Changing a minibinder against a bacterial OmpA-like domain-containing protein

Target, an OmpA-like domain-containing protein: MKKILRGMVLGVLAIFSMAFKPVHFSSDSFVLEENQTEILNENIVWLKDNPGSVIILEGHCDEWGKDSYNMELGDRRAREIKAYLIEKGINPERIIMVVSFGEKMPLDQRHNTQAWAVNRRVEFVLR

Starting binder: MSEKEKERIRKDYYRIEAILYSMKDYMEKELLEELKKEIKEKIKNKNKEDLIKFIEKLIKIEEFDKNDYGKEAKKIIIEFLEKVKKQ

The two are predicted to dock like this:
């Protein structure tokens, strides 16, 4: 049984997957850092082991910046992850949607550096 | 209405906005901005019936039917509508 169960919302973007870990980003960056590629490669192994599955990528930001800027940053983060998946051999058709929430769906609602680091993420949502 | 219910409605509008933003290459910019503006106004009321009516109007927009991406987005929105009605 996977350790992380975040709740389930059937048929919508918030379907949690116990198979995937979020990929995190530094402040104001969409660059995939080396320390996060291990997480991403684990997610890729799962996708390759489950070839019938499809996913949605959800981009997220911390609370700093304008709403419109953070919508674009979240979108860019998710698109960078999509590009990496395709480069590693995941068929583009398996990524059925890329969405951005900007700062509007924080995982951690606190106003401190630890919360902001947790919120700067891309989530993999199993469909 | 409880604060928990209000927060759920707010998040439901954000989920719809995320799908609409993903449609930016498939919808006219003016239509997307109009829909975003409507969300911004309706989210203030945090009213379930307004949310349902908004989604019901949304799924009638022809731009969702013009390509495979839009059809998938519409399917997700319809599933979401069904869930909201059951709550």
């Amino acid at each position: 049984m996977k350790k992380i169960l975040r709740g389930m919302v059937l048929g919508v973007l918030a379907i949690f997957s116990m198979a995937f870990k979020p990929v995190h980003f530094s402040s104001d960056s969409f660059v995939l850092e080396e320390n996060q590629t291990e997480i991403l490669n684990e997610n890729i192994v799962w996708l390759k082991d489950n070839p019938g599955s499809v996913i949605i990528l959800e981009g997220h930001c911390d609370e700093w910046g304008k709403d419109s800027y953070n919508m674009e940053l979240g979108d860019r983060r998710a698109r960078e992850i999509k590009a990496y998946l395709i480069e590693k051999g995941i068929n583009p058709e398996r990524i059925i949607m890329v969405v951005s929430f900007g700062e509007k769906m924080p995982l951690d609602q606190r106003h401190n550096t630890q919360a902001w680091a947790v919120n700067r993420r891309v989530e993999f949502v199993l469909r | 209405m409880s604060e928990k219910e209000k927060e759920r409605i707010r998040k439901d509008y954000y989920r719809i906005e995320a799908i609409l933003y993903s449609m930016k290459d498939y919808m006219e910019k003016e239509l997307l901005e109009e829909l975003k503006k409507e969300i911004k106004e309706k989210i203030k009321n945090k009213n379930k019936e307004d949310l349902i009516k908004f989604i019901e109007k949304l799924i009638k927009i022809e731009e969702f039917d013009k390509n495979d991406y839009g059809k998938e987005a519409k399917k997700i929105i319809i599933e979401f509508l069904e869930k909201v009605k059951k709550q």

Nothing here was measured; every structure and every effect on binding came from computational prediction.

1. The predicted binding call for K46E/D50E was a gain. Binder position 46 lay in a loop and position 50 in helix 3, and neither held a steady contact with the target before or after. Over on helix 1, binder S22 picked up target V99 while binder A18 let go of it. The pair made the binder more negative, but the contacts did not explain the gain. Both changes went into the new baseline.

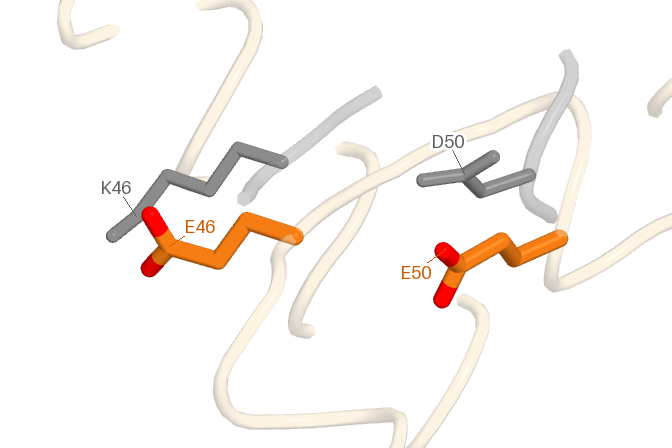
K46E/D50E, with no target residue near enough to draw; in the close-ups, old side chains are gray, new ones orange and target residues blue. Only one of the repeated predictions is pictured each time, with dashes for its possible hydrogen bonds; a bond that most other predictions lack is treated as absent in the text.

2. After K11L, the binder was predicted to bind more loosely. K11, on binder helix 1, had rested against M105 in a target loop. The leucine did too, and binder R15 also came into contact with M105. Leucine beside methionine is a reasonable hydrophobic pairing, so the contacts gave no clear reason for the loss. Lysine's longer reach or its charge may have mattered. K11 stayed.

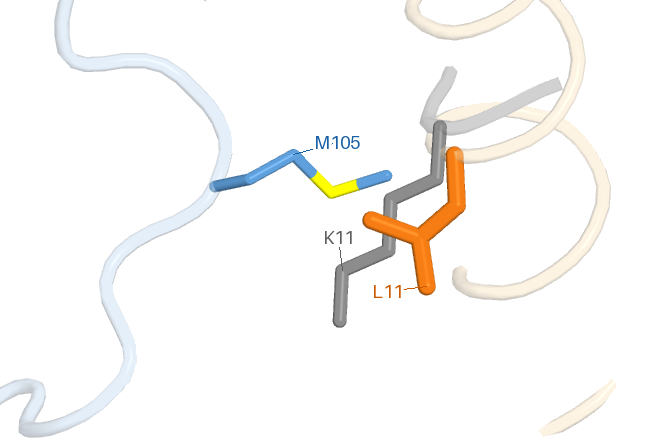
K11L beside target M105.

3. Binding-wise, the Y14E variant was predicted to be badly impaired. The tyrosine on binder helix 1 had lain against target K104. Glutamate still touched that lysine but formed no salt bridge with it, despite the opposite charge. Presumably the broad ring covered the lysine's hydrocarbon stem in a way that a smaller, charged side chain could not. The change was dropped.

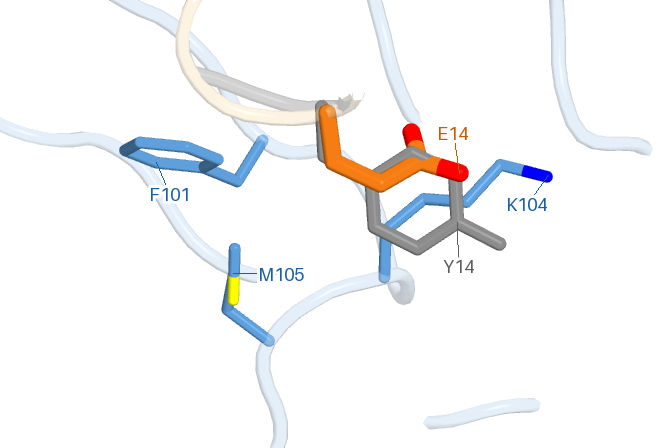
Y14E with target F101, K104 and M105.

4. After A18L, the binder showed a large loss in predicted affinity relative to the baseline. A18, also on helix 1, had sat against target F101, and with leucine there the binder could no longer be placed reliably on the target. The likely reading was a lack of room: where a helix lies this close to its partner, even a hydrophobic side chain can push the surfaces apart. A18 was kept.

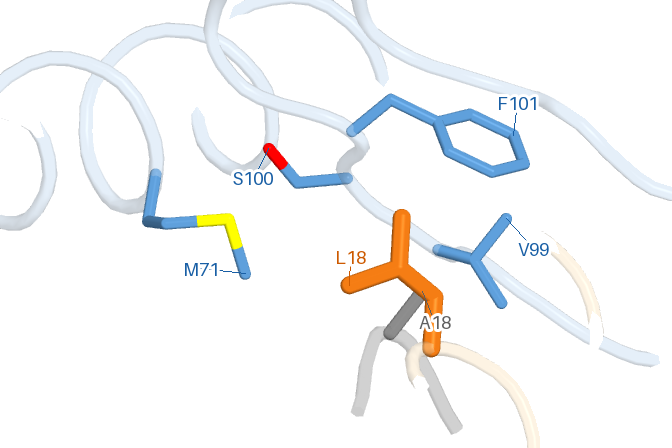
A18L among target M71, V99, S100 and F101.

5. The predicted binding call for R8L/I78E was essentially no change. Binder positions 8 (helix 1) and 78 (helix 5) made no lasting contact with the target in either form, which fitted their tolerating such different chemistry. Binder A18 regained its contact with target V99, with no evident net benefit. The baseline stood.

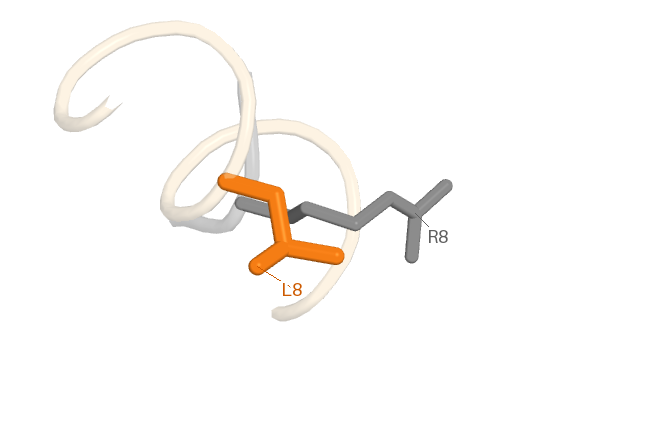
R8L, with the old binder laid onto the new pose and no target residue near enough to draw.

6. After A18D/E79I, the binder was expected to bind far more loosely. Binder A18 had touched target F101, and E79 on binder helix 5 had formed a salt bridge with target R127. The variant had no dependable bound arrangement. Aspartate would have put a charge into a tight, largely nonpolar spot, while isoleucine could not pair with the arginine. Either or both could have been responsible, and neither was kept.

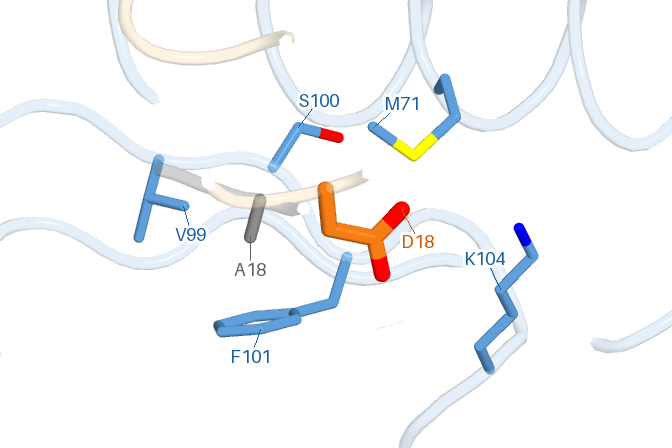
A18D near target M71, V99, S100, F101 and K104.

7. Binding-wise, the A18G variant was impaired in the prediction. Where the binder's alanine had sat against target F101, glycine only grazed M71, V99, S100 and F101. Binder E17 lost its salt bridge to target K104 and binder I19 lost target M97, although binder R15 gained target M105. Glycine probably left the space underfilled, and it also tends to weaken helices. With both a larger and a smaller residue faring worse, alanine looked like the size that fitted, and it stayed.

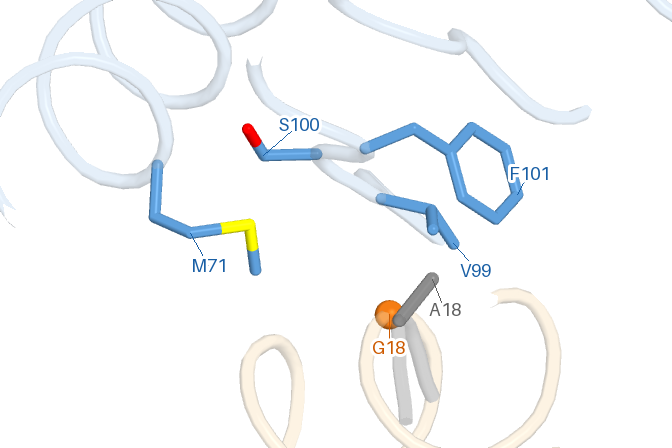
A18G with target M71, V99, S100 and F101, the old binder laid onto the new pose.

8. After I19V/E79A, the binder showed lower predicted affinity than the baseline. On binder helix 1, valine kept the isoleucine's contact with M97 on the target strand. On helix 5, alanine gave up the salt bridge to target R127 and made no steady contact in its place. Target V99 also passed from binder S22 back to A18. The missing ion pair was a plausible cause, but so was valine's smaller surface, and this step could not separate them. Both were discarded.

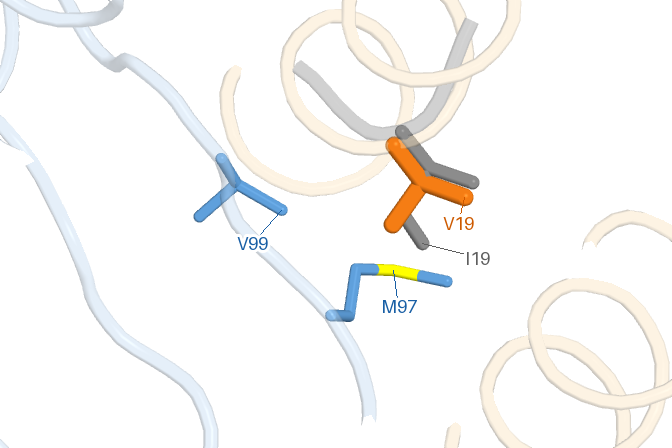
I19V beside target M97 and V99.

9. The predicted binding call for K11N/A18M was a large loss. The binder's K11 had contacted target M105 and its A18 target F101; afterwards, the model could not settle on how the binder sat. Methionine is flexible but much longer than alanine, so crowding like that suspected for A18L seemed likely. The short, polar asparagine may have added to the damage. The baseline was unchanged.

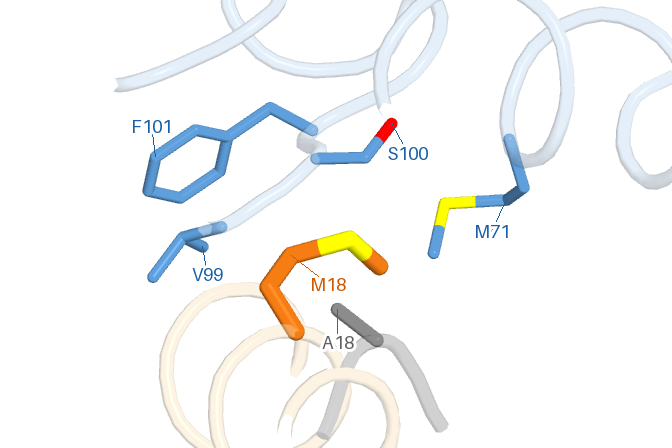
A18M among target M71, V99, S100 and F101.

10. After R15F/A18W, the binder was predicted to bind much more loosely. Both positions on binder helix 1 had touched target F101. Aromatic rings can stack well with a phenylalanine, but this variant yielded no trustworthy complex. Tryptophan was probably too bulky for a spot that had not accepted leucine, which left the effect of R15F itself unknown. Neither change was carried forward.

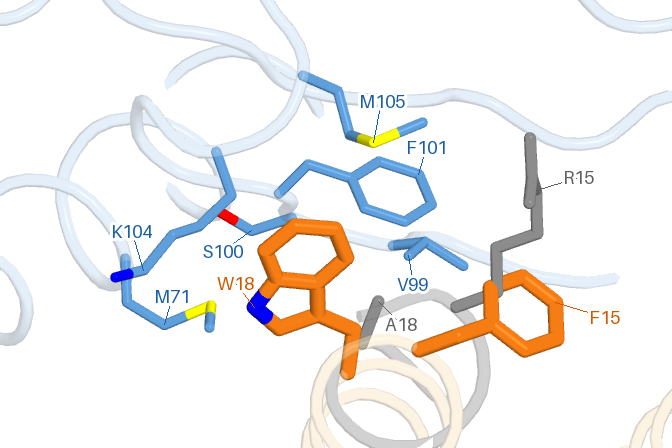
R15F/A18W with target M71, V99, S100, F101, K104 and M105.

11. Binding-wise, the S22A/D68E variant was predicted to be about unchanged. On binder helix 1, serine had touched target V99, whereas alanine touched target M97, which binder I19 stopped contacting. Position 68 on binder helix 5 had no steady target partner as either acid. The result suggested that another small residue could sit at 22 and that the serine hydroxyl was not essential. The baseline kept S22 and D68.

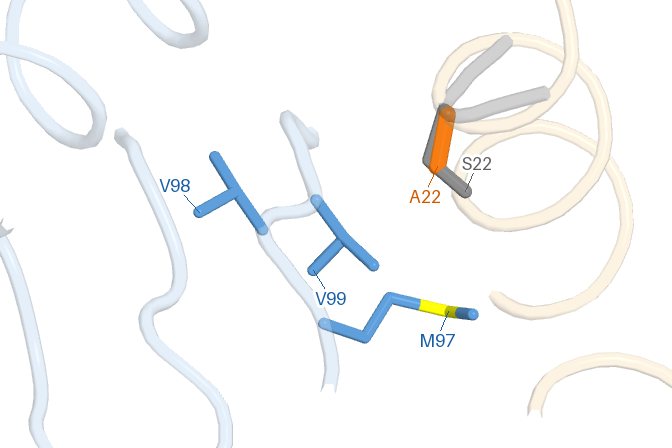
S22A beside target M97, V98 and V99.

12. After Y21V, the binder showed a loss in computed affinity against the baseline. The tyrosine on binder helix 1 had stretched across M71, E72 and D75 on a target helix, and valine reached only M71. That patch mixed a methionine with acidic residues, which plausibly suited a long aromatic side chain with a polar tip. Valine's poorer fit to helices may also have counted. Y21 stayed.

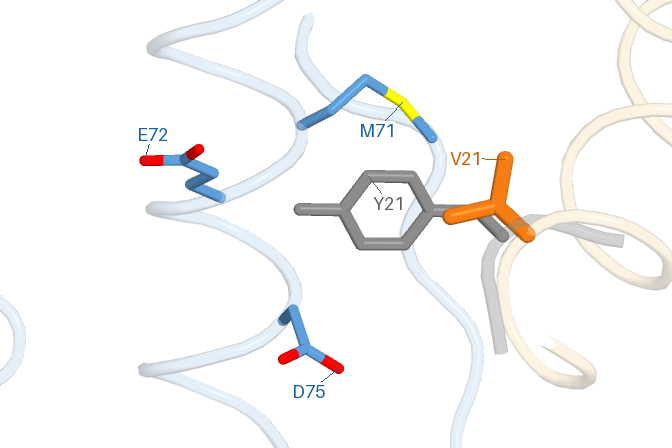
Y21V with target M71, E72 and D75.

13. The predicted binding call for S22W/A73V was a heavy loss. Binder S22 had touched target V99; tryptophan spread over M97, V99 and F101 and hydrogen-bonded to the backbone of target S100. On binder helix 5, valine turned A73's faint contact with target M97 into a firm one. However, the binder shifted, breaking its E17 salt bridge to target K104, its I19 contact with target M97 and its Y21 contact with target D75. The added bulk seemed to buy local contacts at the expense of the overall fit. The pair was rejected.

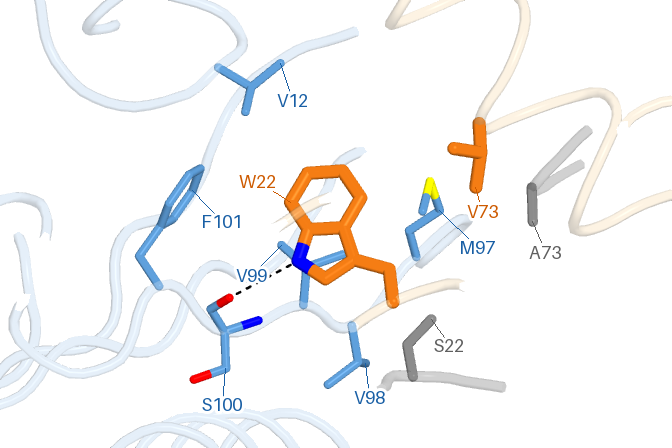
S22W/A73V with target V12, M97, V98, V99, S100 and F101.

14. After R15K/Y21K, the binder was expected to bind far more weakly. Lysine at binder position 15 kept arginine's contact with target F101. Lysine at 21 held only target M71, losing target E72 and D75 even though their charges were opposite to its own. The salt bridges from binder E17 to target K104 and from binder K24 to target D75 also went. As with Y21V, losing the ring probably hurt, though R15K may have contributed. Neither change was kept.

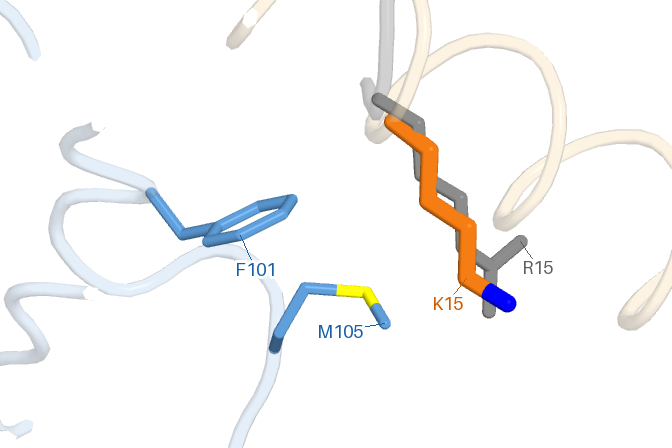
R15K beside target F101 and M105.

15. Binding-wise, the E72I variant was predicted to be improved. The binder's E72, on helix 5, had only brushed target I96 and M97. Isoleucine settled against I96, in the loop leading into the target strand, and binder A18 recovered target V99. A hydrophobic side chain probably suited this nonpolar patch better than a carboxylate, which is costly to strip of water. E72I joined K46E/D50E in the baseline.

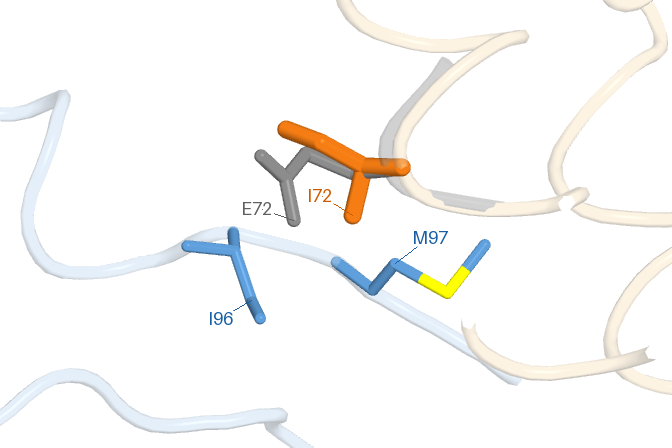
E72I beside target I96 and M97.

16. After E17K, the binder showed a drop in predicted affinity relative to the new baseline. The glutamate on binder helix 1 had formed a salt bridge with target K104, and the lysine formed one with target D67 instead. The two pairings were evidently not equivalent, perhaps because the original helped hold the helix against the target loop carrying F101 and K104. E17 was retained.

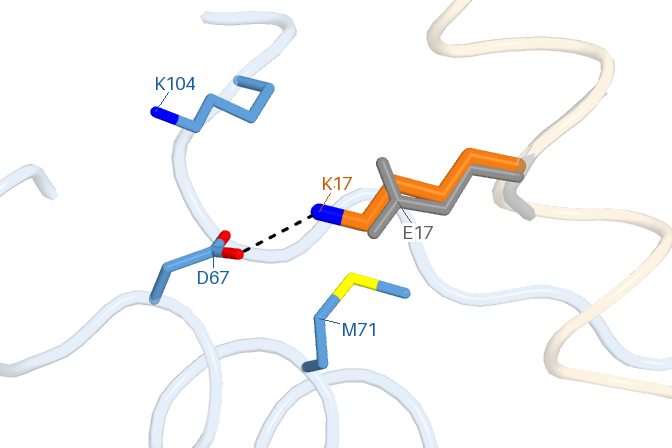
E17K with target D67, M71 and K104.

17. The predicted binding call for E17Q/Y69M was a loss. Neutral glutamine at binder position 17 gave up the salt bridge to target K104 and found no steady partner. On binder helix 5, Y69 had lain against target M97, whereas methionine only skimmed I96 and M97. Binder Y21 gained a hydrogen bond and binder K24 a salt bridge, both to target E72, while binder A18 lost target V99. The result agreed with E17K in suggesting a need for an acid at 17, but the missing ring could also have explained it. Both changes were dropped.

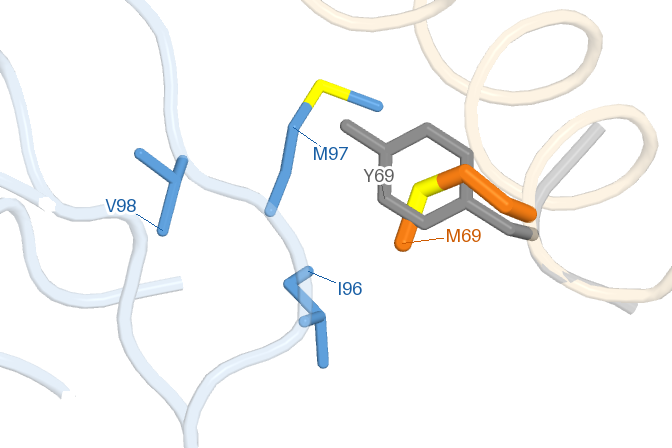
Y69M with target I96, M97 and V98.

The best design overall carried K46E/D50E/E72I. It was predicted to bind better than the starting binder, and its interface was modelled with confidence.

Final binder: MSEKEKERIRKDYYRIEAILYSMKDYMEKELLEELKKEIKEKIKNENKEELIKFIEKLIKIEEFDKNDYGKIAKKIIIEFLEKVKKQ

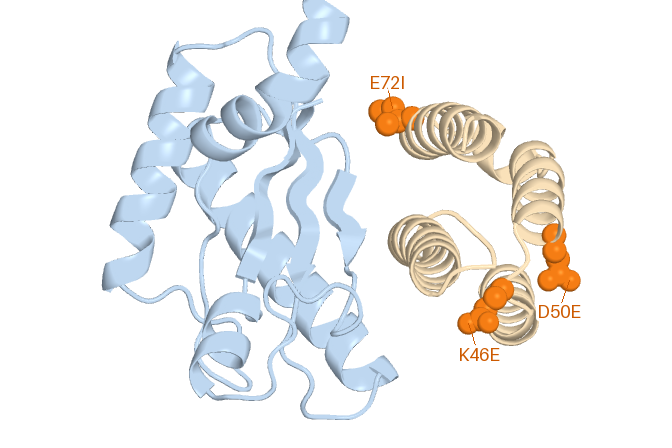
The whole final complex, with the target pale blue, the binder pale orange and the side chains that differ from the start as orange spheres.

For this target, the predictions favored binder helices 1 and 5 lying closely over the nonpolar stretch from target I96 to F101. Binder position 18, against target V99 and F101, did best as alanine: glycine was worse, and every variant with something larger there lost a reliable placement. Nearby position 22 appeared to suit a small serine or alanine. Position 72 preferred hydrophobic isoleucine to glutamate against target I96. Binder I19, Y69 and I76 covered target M97, and binder R15 met target F101, though none of these was changed on its own.

Around that core, the predictions favored tyrosine at binder position 14, over target K104 and M105, and at 21, over target M71 and D75, with lysine rather than leucine at 11 beside target M105. Salt bridges completed the interface: binder E17 to target K104, binder K24 to target D75, and binder E79 to target R127. Only the acid at 17 was tested in isolation, and K24 also sat near the like charge of target R79. The things to avoid were bulk at binder position 18 and probably 22, trading the tyrosines at 14 and 21 for smaller or charged residues, and reversing the charge at 17, even when that made a new salt bridge.